# Mutating a minibinder against a peptidase S53 activation domain-containing protein

The target is a peptidase S53 activation domain-containing protein from unclassified Theionarchaea.

Target sequence: MKKFEEISAEVILKSQSGRSLADTDVITAENIDEFMPTAETISEAKRHLQELGFTVVQSGVTLTIMGKLERFKEVFKVEMTLEKDEQTGNVAVHSEGESVIPDSLKNVVENVVFLGPPELF

Starting binder sequence: SSSEERFSELLAKFINRLQRFFRERRKKGKLKIDEKDAKYWIIILAFLLAQHGLSNEEIGEELLEKVIKMLKEGHSLEEALNFIREYFNQ

All structures and outcomes here come from computation, not from experiment.

## Variant 1: L11K and E79L

Q: With the starting binder as the baseline, are L11K and E79L likely to reinforce the interaction with the target?

A: No, it is likely undermined severely. In helix 1, binder L11 originally rests against target I32 and M36, while binder E79 in helix 4 lies near the like-charged target E119. The variant yields no reliable pose. A charge on that hydrophobic patch plausibly costs more than removing the repulsion gains.

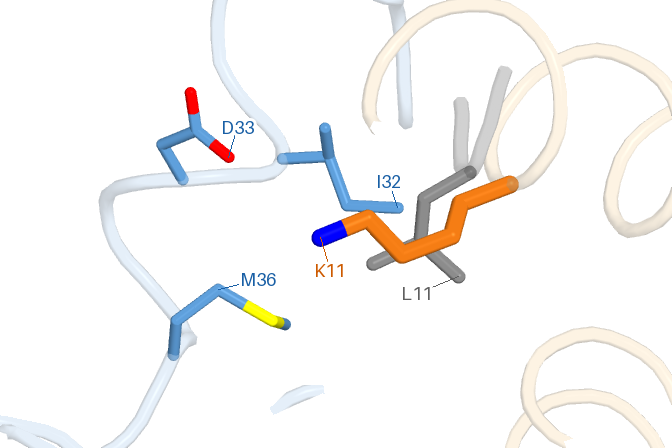
L11K beside target I32, D33 and M36, with the old side chain gray, the new one orange and target residues blue. Here and below, any dashes link polar atoms that lie close in one sampled model; the text goes by what most predictions agree on, which may be fewer bonds.

## Variant 2: L11I and A12H

Q: Is predicted binding diminished in the L11I/A12H variant?

A: Yes, diminished. In the baseline, binder L11 meets target I32 and M36, and binder A12 sits against target T28. The variant cannot be placed with confidence, so contacts do not show whether isoleucine's branching or histidine's polar ring is responsible.

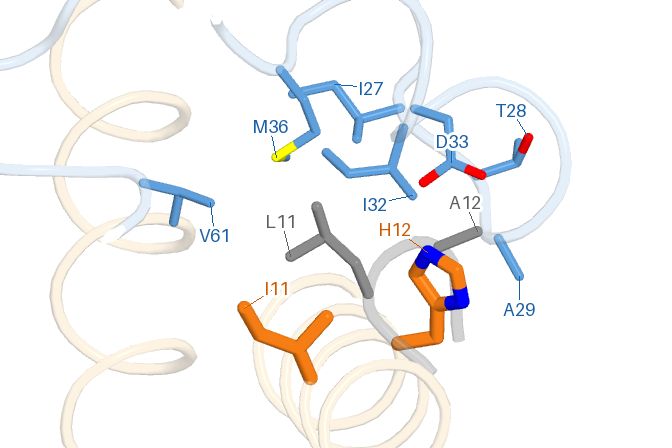
L11I and A12H near target T28, I32 and M36.

## Variant 3: L11W and W41V

Q: Should I expect L11W and W41V to leave binding intact, or change it?

A: Expect a change for the worse. Binder W11 still reaches target I32 and M36, but its helix neighbours F7 and I15 lose target V61 and L21, respectively. In helix 2, binder W41 covers target V113 and L115, which valine only grazes. Crowding at one site and a gap at the other may both contribute.

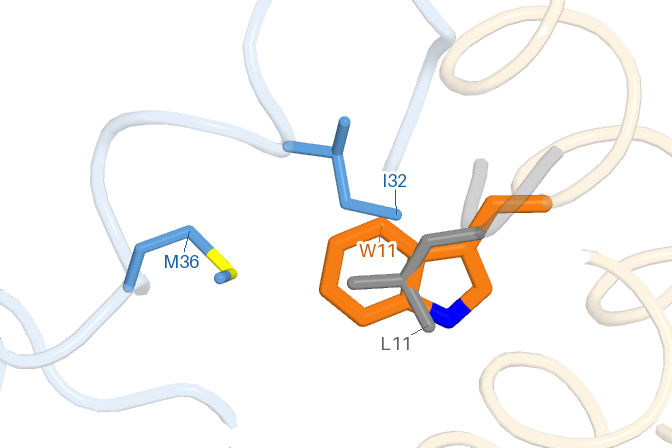
L11W with target I32 and M36.

## Variant 4: I15K and F47I

Q: Is predicted binding enhanced by I15K and F47I?

A: No, it is greatly diminished. Binder I15 in helix 1 normally contacts target L21 and I27, and binder F47 in helix 2 lies over target G60 and V61. No dependable pose emerges for the variant. Lysine probably suits those nonpolar partners poorly, although losing the ring could also matter.

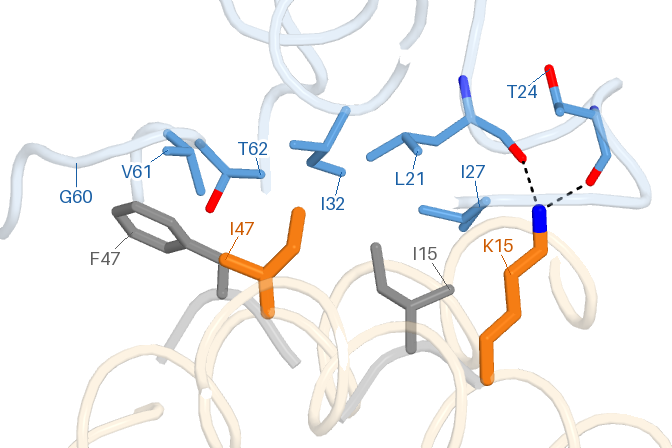
I15K and F47I among target L21, I27, G60 and V61.

## Variant 5: F7W and E86Y

Q: Is there any binding benefit from F7W and E86Y?

A: Neither benefit nor harm is predicted, and the baseline stays. Binder F7 in helix 1 contacts target M36 and V61, whereas tryptophan merely brushes V61. In helix 4, binder position 86 trades target F121 for glancing contact with P118 and E119. A new salt bridge from binder K36 to target D23 may offset the losses.

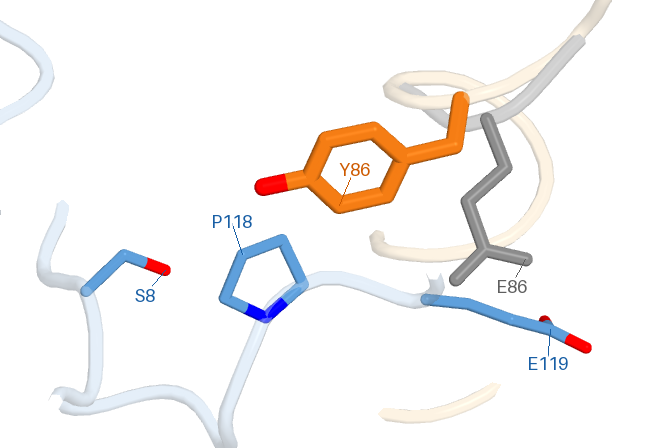
E86Y near target P118 and E119, with the old binder overlaid on the new pose.

## Variant 6: Y40V and E86K

Q: How would Y40V and E86K change the binder's engagement with the target?

A: They weaken the modelled engagement. Binder Y40 in helix 2 fits against target I12, A22, E110 and N111 and hydrogen-bonds to E110. Valine keeps target I12 and N111 and adds V113, but cannot make that bond. Binder K86 loses target F121 and finds no lasting partner. Since position 86 tolerates tyrosine, Y40V is the likelier cause.

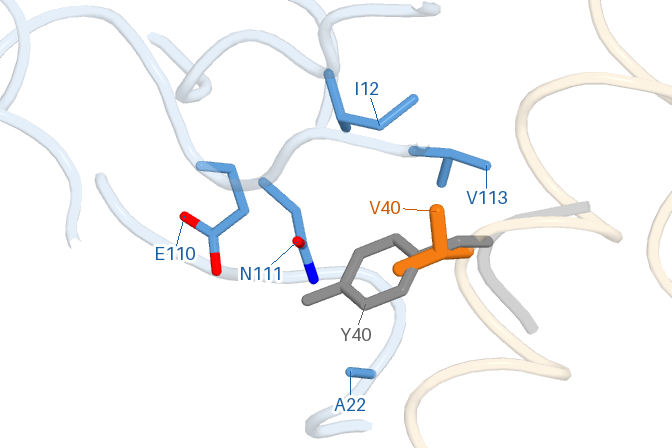
Y40V amid target I12, A22, E110, N111 and V113.

## Variant 7: E9K and E86P

Q: Is the interaction likely to be reinforced by E9K and E86P?

A: No, it is likely left much as it is, and neither mutation is kept. Binder position 9 in helix 1 touches target A29 with either charge. Binder P86 contacts target Q58 instead of F121, while binder R85 exchanges its bonds to target E10 and T64 for a hydrogen bond to target S8. This part of helix 4 seems able to swap partners cheaply.

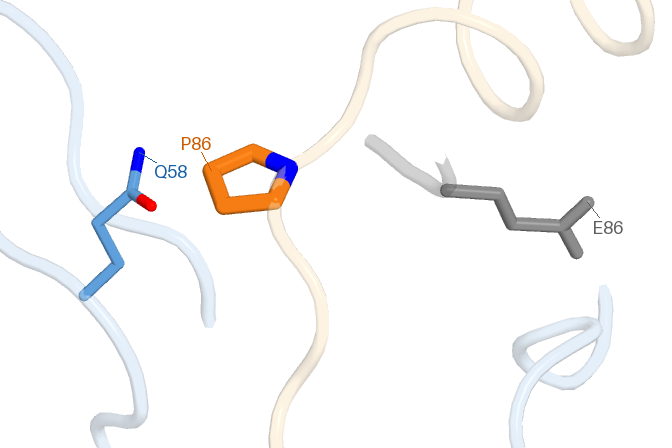
E86P beside target Q58, with the old binder overlaid on the new pose.

## Variant 8: E78Q and L81A

Q: Is binding diminished in the E78Q/L81A variant?

A: No, it is predicted to be enhanced, and both mutations enter the baseline. These helix 4 positions keep touching target L115, and binder Q78 adds a hydrogen bond to the backbone of target V93. Unlike glutamate, glutamine can donate such a bond, and the smaller alanine may let the helix settle, but their effects are not separated.

Elsewhere, binder K36 gains a salt bridge to target D23, and binder Q51 and E79 gain hydrogen bonds to target Q58 and N90, respectively. Losses include the salt bridge from binder R85 to target E10.

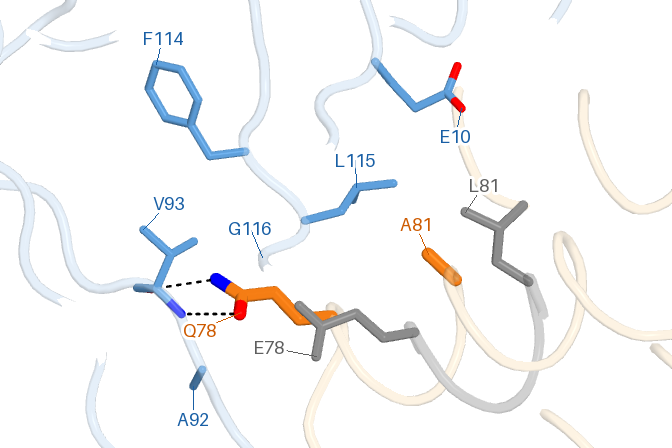
E78Q and L81A near target V93 and L115.

## Variant 9: Q51H and Q78L

Q: Should I expect Q51H and Q78L to leave the new baseline's binding intact, or change it?

A: Expect a large change for the worse. Binder Q51 in helix 2 hydrogen-bonds to target Q58, which histidine hardly reaches. Binder L78 contacts target A92 and L115 but gives up the bond to the V93 backbone. Nonpolar contact apparently fails to make up for the lost polar links, though either mutation could dominate.

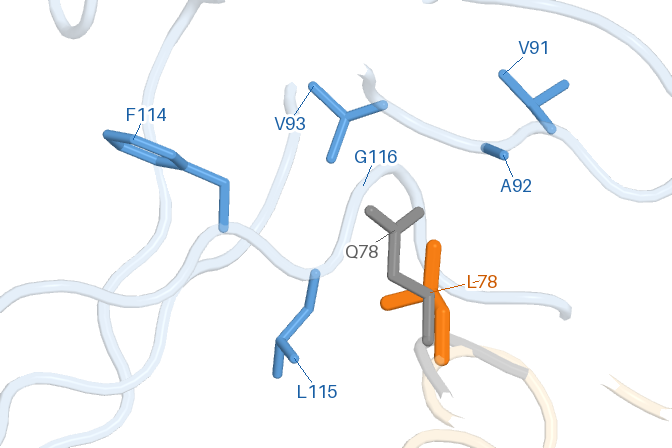
Q78L beside target A92, V93 and L115.

## Variant 10: A12K and I44A

Q: Is computed binding enhanced by A12K and I44A?

A: No, it is sharply diminished. Binder I44 in helix 2 spans target strand residues E10, I12 and V113, while alanine reaches only V113, probably leaving a cavity. Binder K12 retains target T28, but binder N16 loses its hydrogen bond to the backbone of target I27, so helix 1 may share the cost.

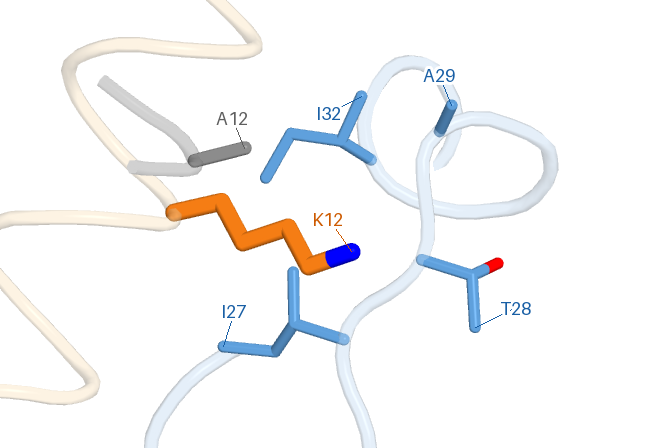
A12K near target I27, T28, A29 and I32.

## Variant 11: Y40N and I44F

Q: Do Y40N and I44F bring any binding benefit?

A: None; they are a large predicted liability. Binder N40 keeps target I12 and N111 but loses A22 and E110, including the hydrogen bond. Binder F44 keeps target E10 and trades I12 and V113 for L115. Asparagine seems too short, and the rigid phenyl ring may fit the strand surface less well than isoleucine.

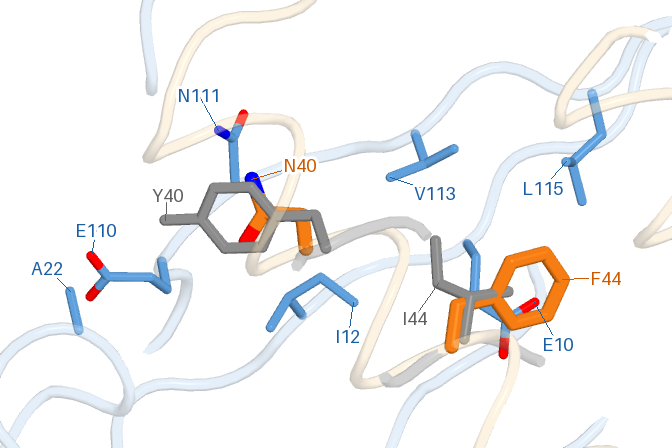
Y40N and I44F among target E10, I12, E110, N111, V113 and L115.

## Variant 12: I43W and I44M

Q: How would I43W and I44M change engagement with the target?

A: They greatly weaken predicted engagement. Binder I43 in helix 2 touches target L21 and A22, whereas tryptophan reaches L21, I32, F35, M36 and V61. Binder M44 keeps target E10 but leaves I12 and V113 for T62. The pose shifts, and binder L11 and I15 lose target M36 and L21, respectively. Tryptophan may win its contacts by displacing helix 1.

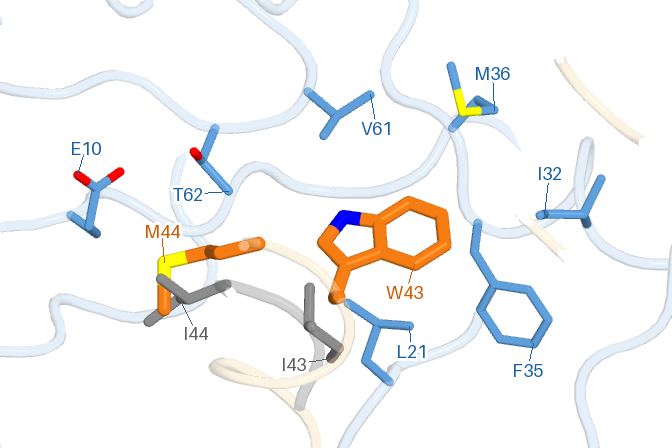
I43W and I44M with target E10, L21, I32, M36 and T62.

## Variant 13: Q19K and W41A

Q: Are Q19K and W41A likely to reinforce the interaction?

A: No, they likely undermine it. Binder Q19 in helix 1 only skims target T24 and D25, and lysine hydrogen-bonds to the backbone of both. However, binder A41 loses target V113 and L115, and the salt bridges from binder K36 and K39 to target D23 and D25 disappear. These losses plausibly outweigh the new bonds.

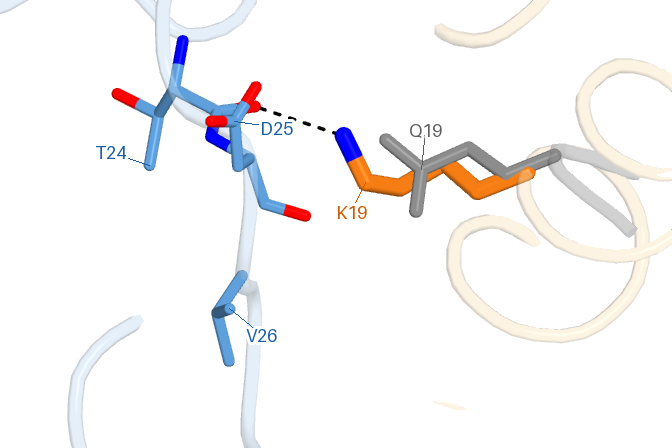
Q19K beside target T24, D25 and V26.

## Variant 14: A12I and R85M

Q: Is binding diminished in the A12I/R85M variant?

A: No, predicted binding is about the same, and the baseline stands. Isoleucine at binder position 12 extends beyond target T28 to I27, A29 and I32, but binder S8 and N16 lose their hydrogen bonds to target D33 and I27. Binder position 85 gives up target S8 and T64 for L115. Added packing may roughly balance lost polar contacts.

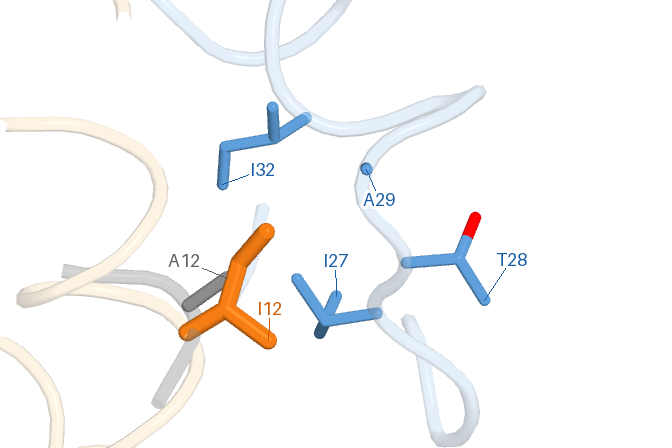
A12I among target I27, T28, A29 and I32.

## Variant 15: W41Y and R85Y

Q: Should I expect W41Y and R85Y to preserve binding, or change it?

A: Expect it to worsen. Binder Y41 holds target V113 but not L115, suggesting that a single ring covers too little. Binder Y85 loses the hydrogen bond to target S8 and makes only faint contact with V57, Q58 and T64. Either mutation could contribute.

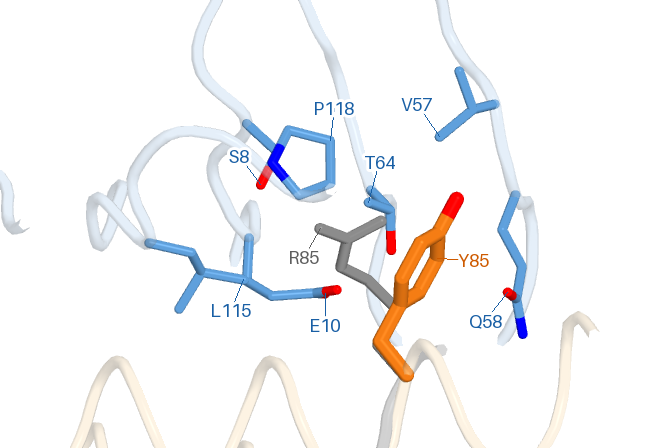
R85Y near target S8, V57, Q58 and T64.

## Variant 16: L11F and F47N

Q: Is predicted binding enhanced by L11F and F47N?

A: Yes, greatly enhanced, and both mutations join the baseline. Binder F11 keeps target I32 and M36 and adds L21 and V61. Binder F47 simply lies against target G60, V61 and T62, whereas asparagine still touches G60 and hydrogen-bonds to T62 and the backbone of S59 and V61. Binder Q51 switches its hydrogen bond from target Q58 to S59.

Phenylalanine probably fills the hydrophobic patch more fully, while asparagine satisfies polar groups that a phenyl ring can only cover. The credit belongs to the pair.

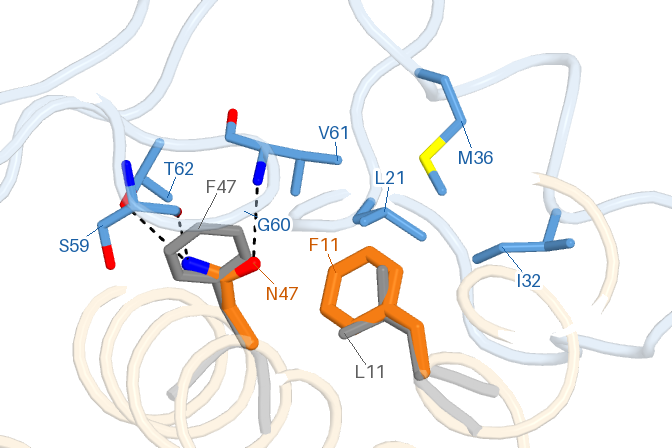
L11F and F47N with target L21, I32, M36, S59, V61 and T62.

## The design with L11F, F47N, E78Q and L81A

Variant 16 is the best overall, with predicted binding far better than the starting binder's.

Final binder sequence: SSSEERFSELFAKFINRLQRFFRERRKKGKLKIDEKDAKYWIIILANLLAQHGLSNEEIGEELLEKVIKMLKEGHSLQEAANFIREYFNQ

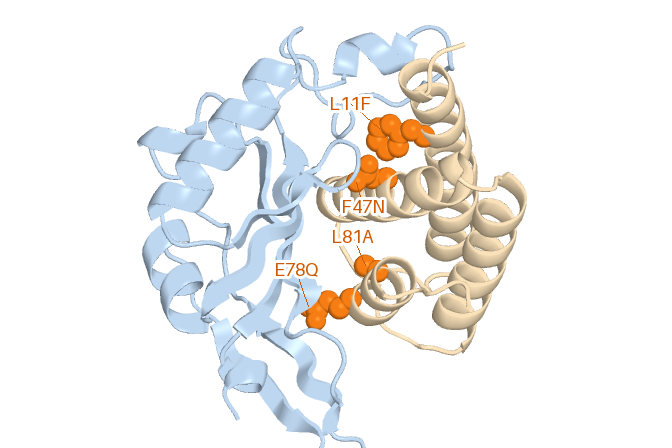
The final complex, with the target pale blue, the binder pale orange and side chains that differ from the start as orange spheres.

## What this target wants from a binder

Because mutations come in pairs, preferences at single positions are inferences. In binder helix 1, the predictions favor hydrophobic F11 and I15 against the patch formed by target L21, I27, I32, M36 and V61, flanked by hydrogen bonds from binder S8 and N16.

In helix 2, they favor keeping binder Y40 for its ring and its bond to target E110, binder W41 for broad coverage of target V113 and L115, and binder I44 for its fit against target E10, I12 and V113. Every variant that replaces one of these fares worse. Binder K36 and K39 complement the acidic target D23 and D25.

Where the target offers backbone groups, the predictions favor amides: binder N47 and Q51 along target S59 to T62, and binder Q78, accompanied by a small A81, at target V93. Binder positions 7, 9, 12, 85 and 86 tolerate some substitutions without a net gain.

The predictions disfavor lysine at binder positions 11 and 15, smaller side chains at 40, 41 and 44, and tryptophan at 11 or 43, where extra bulk comes with lost contacts nearby.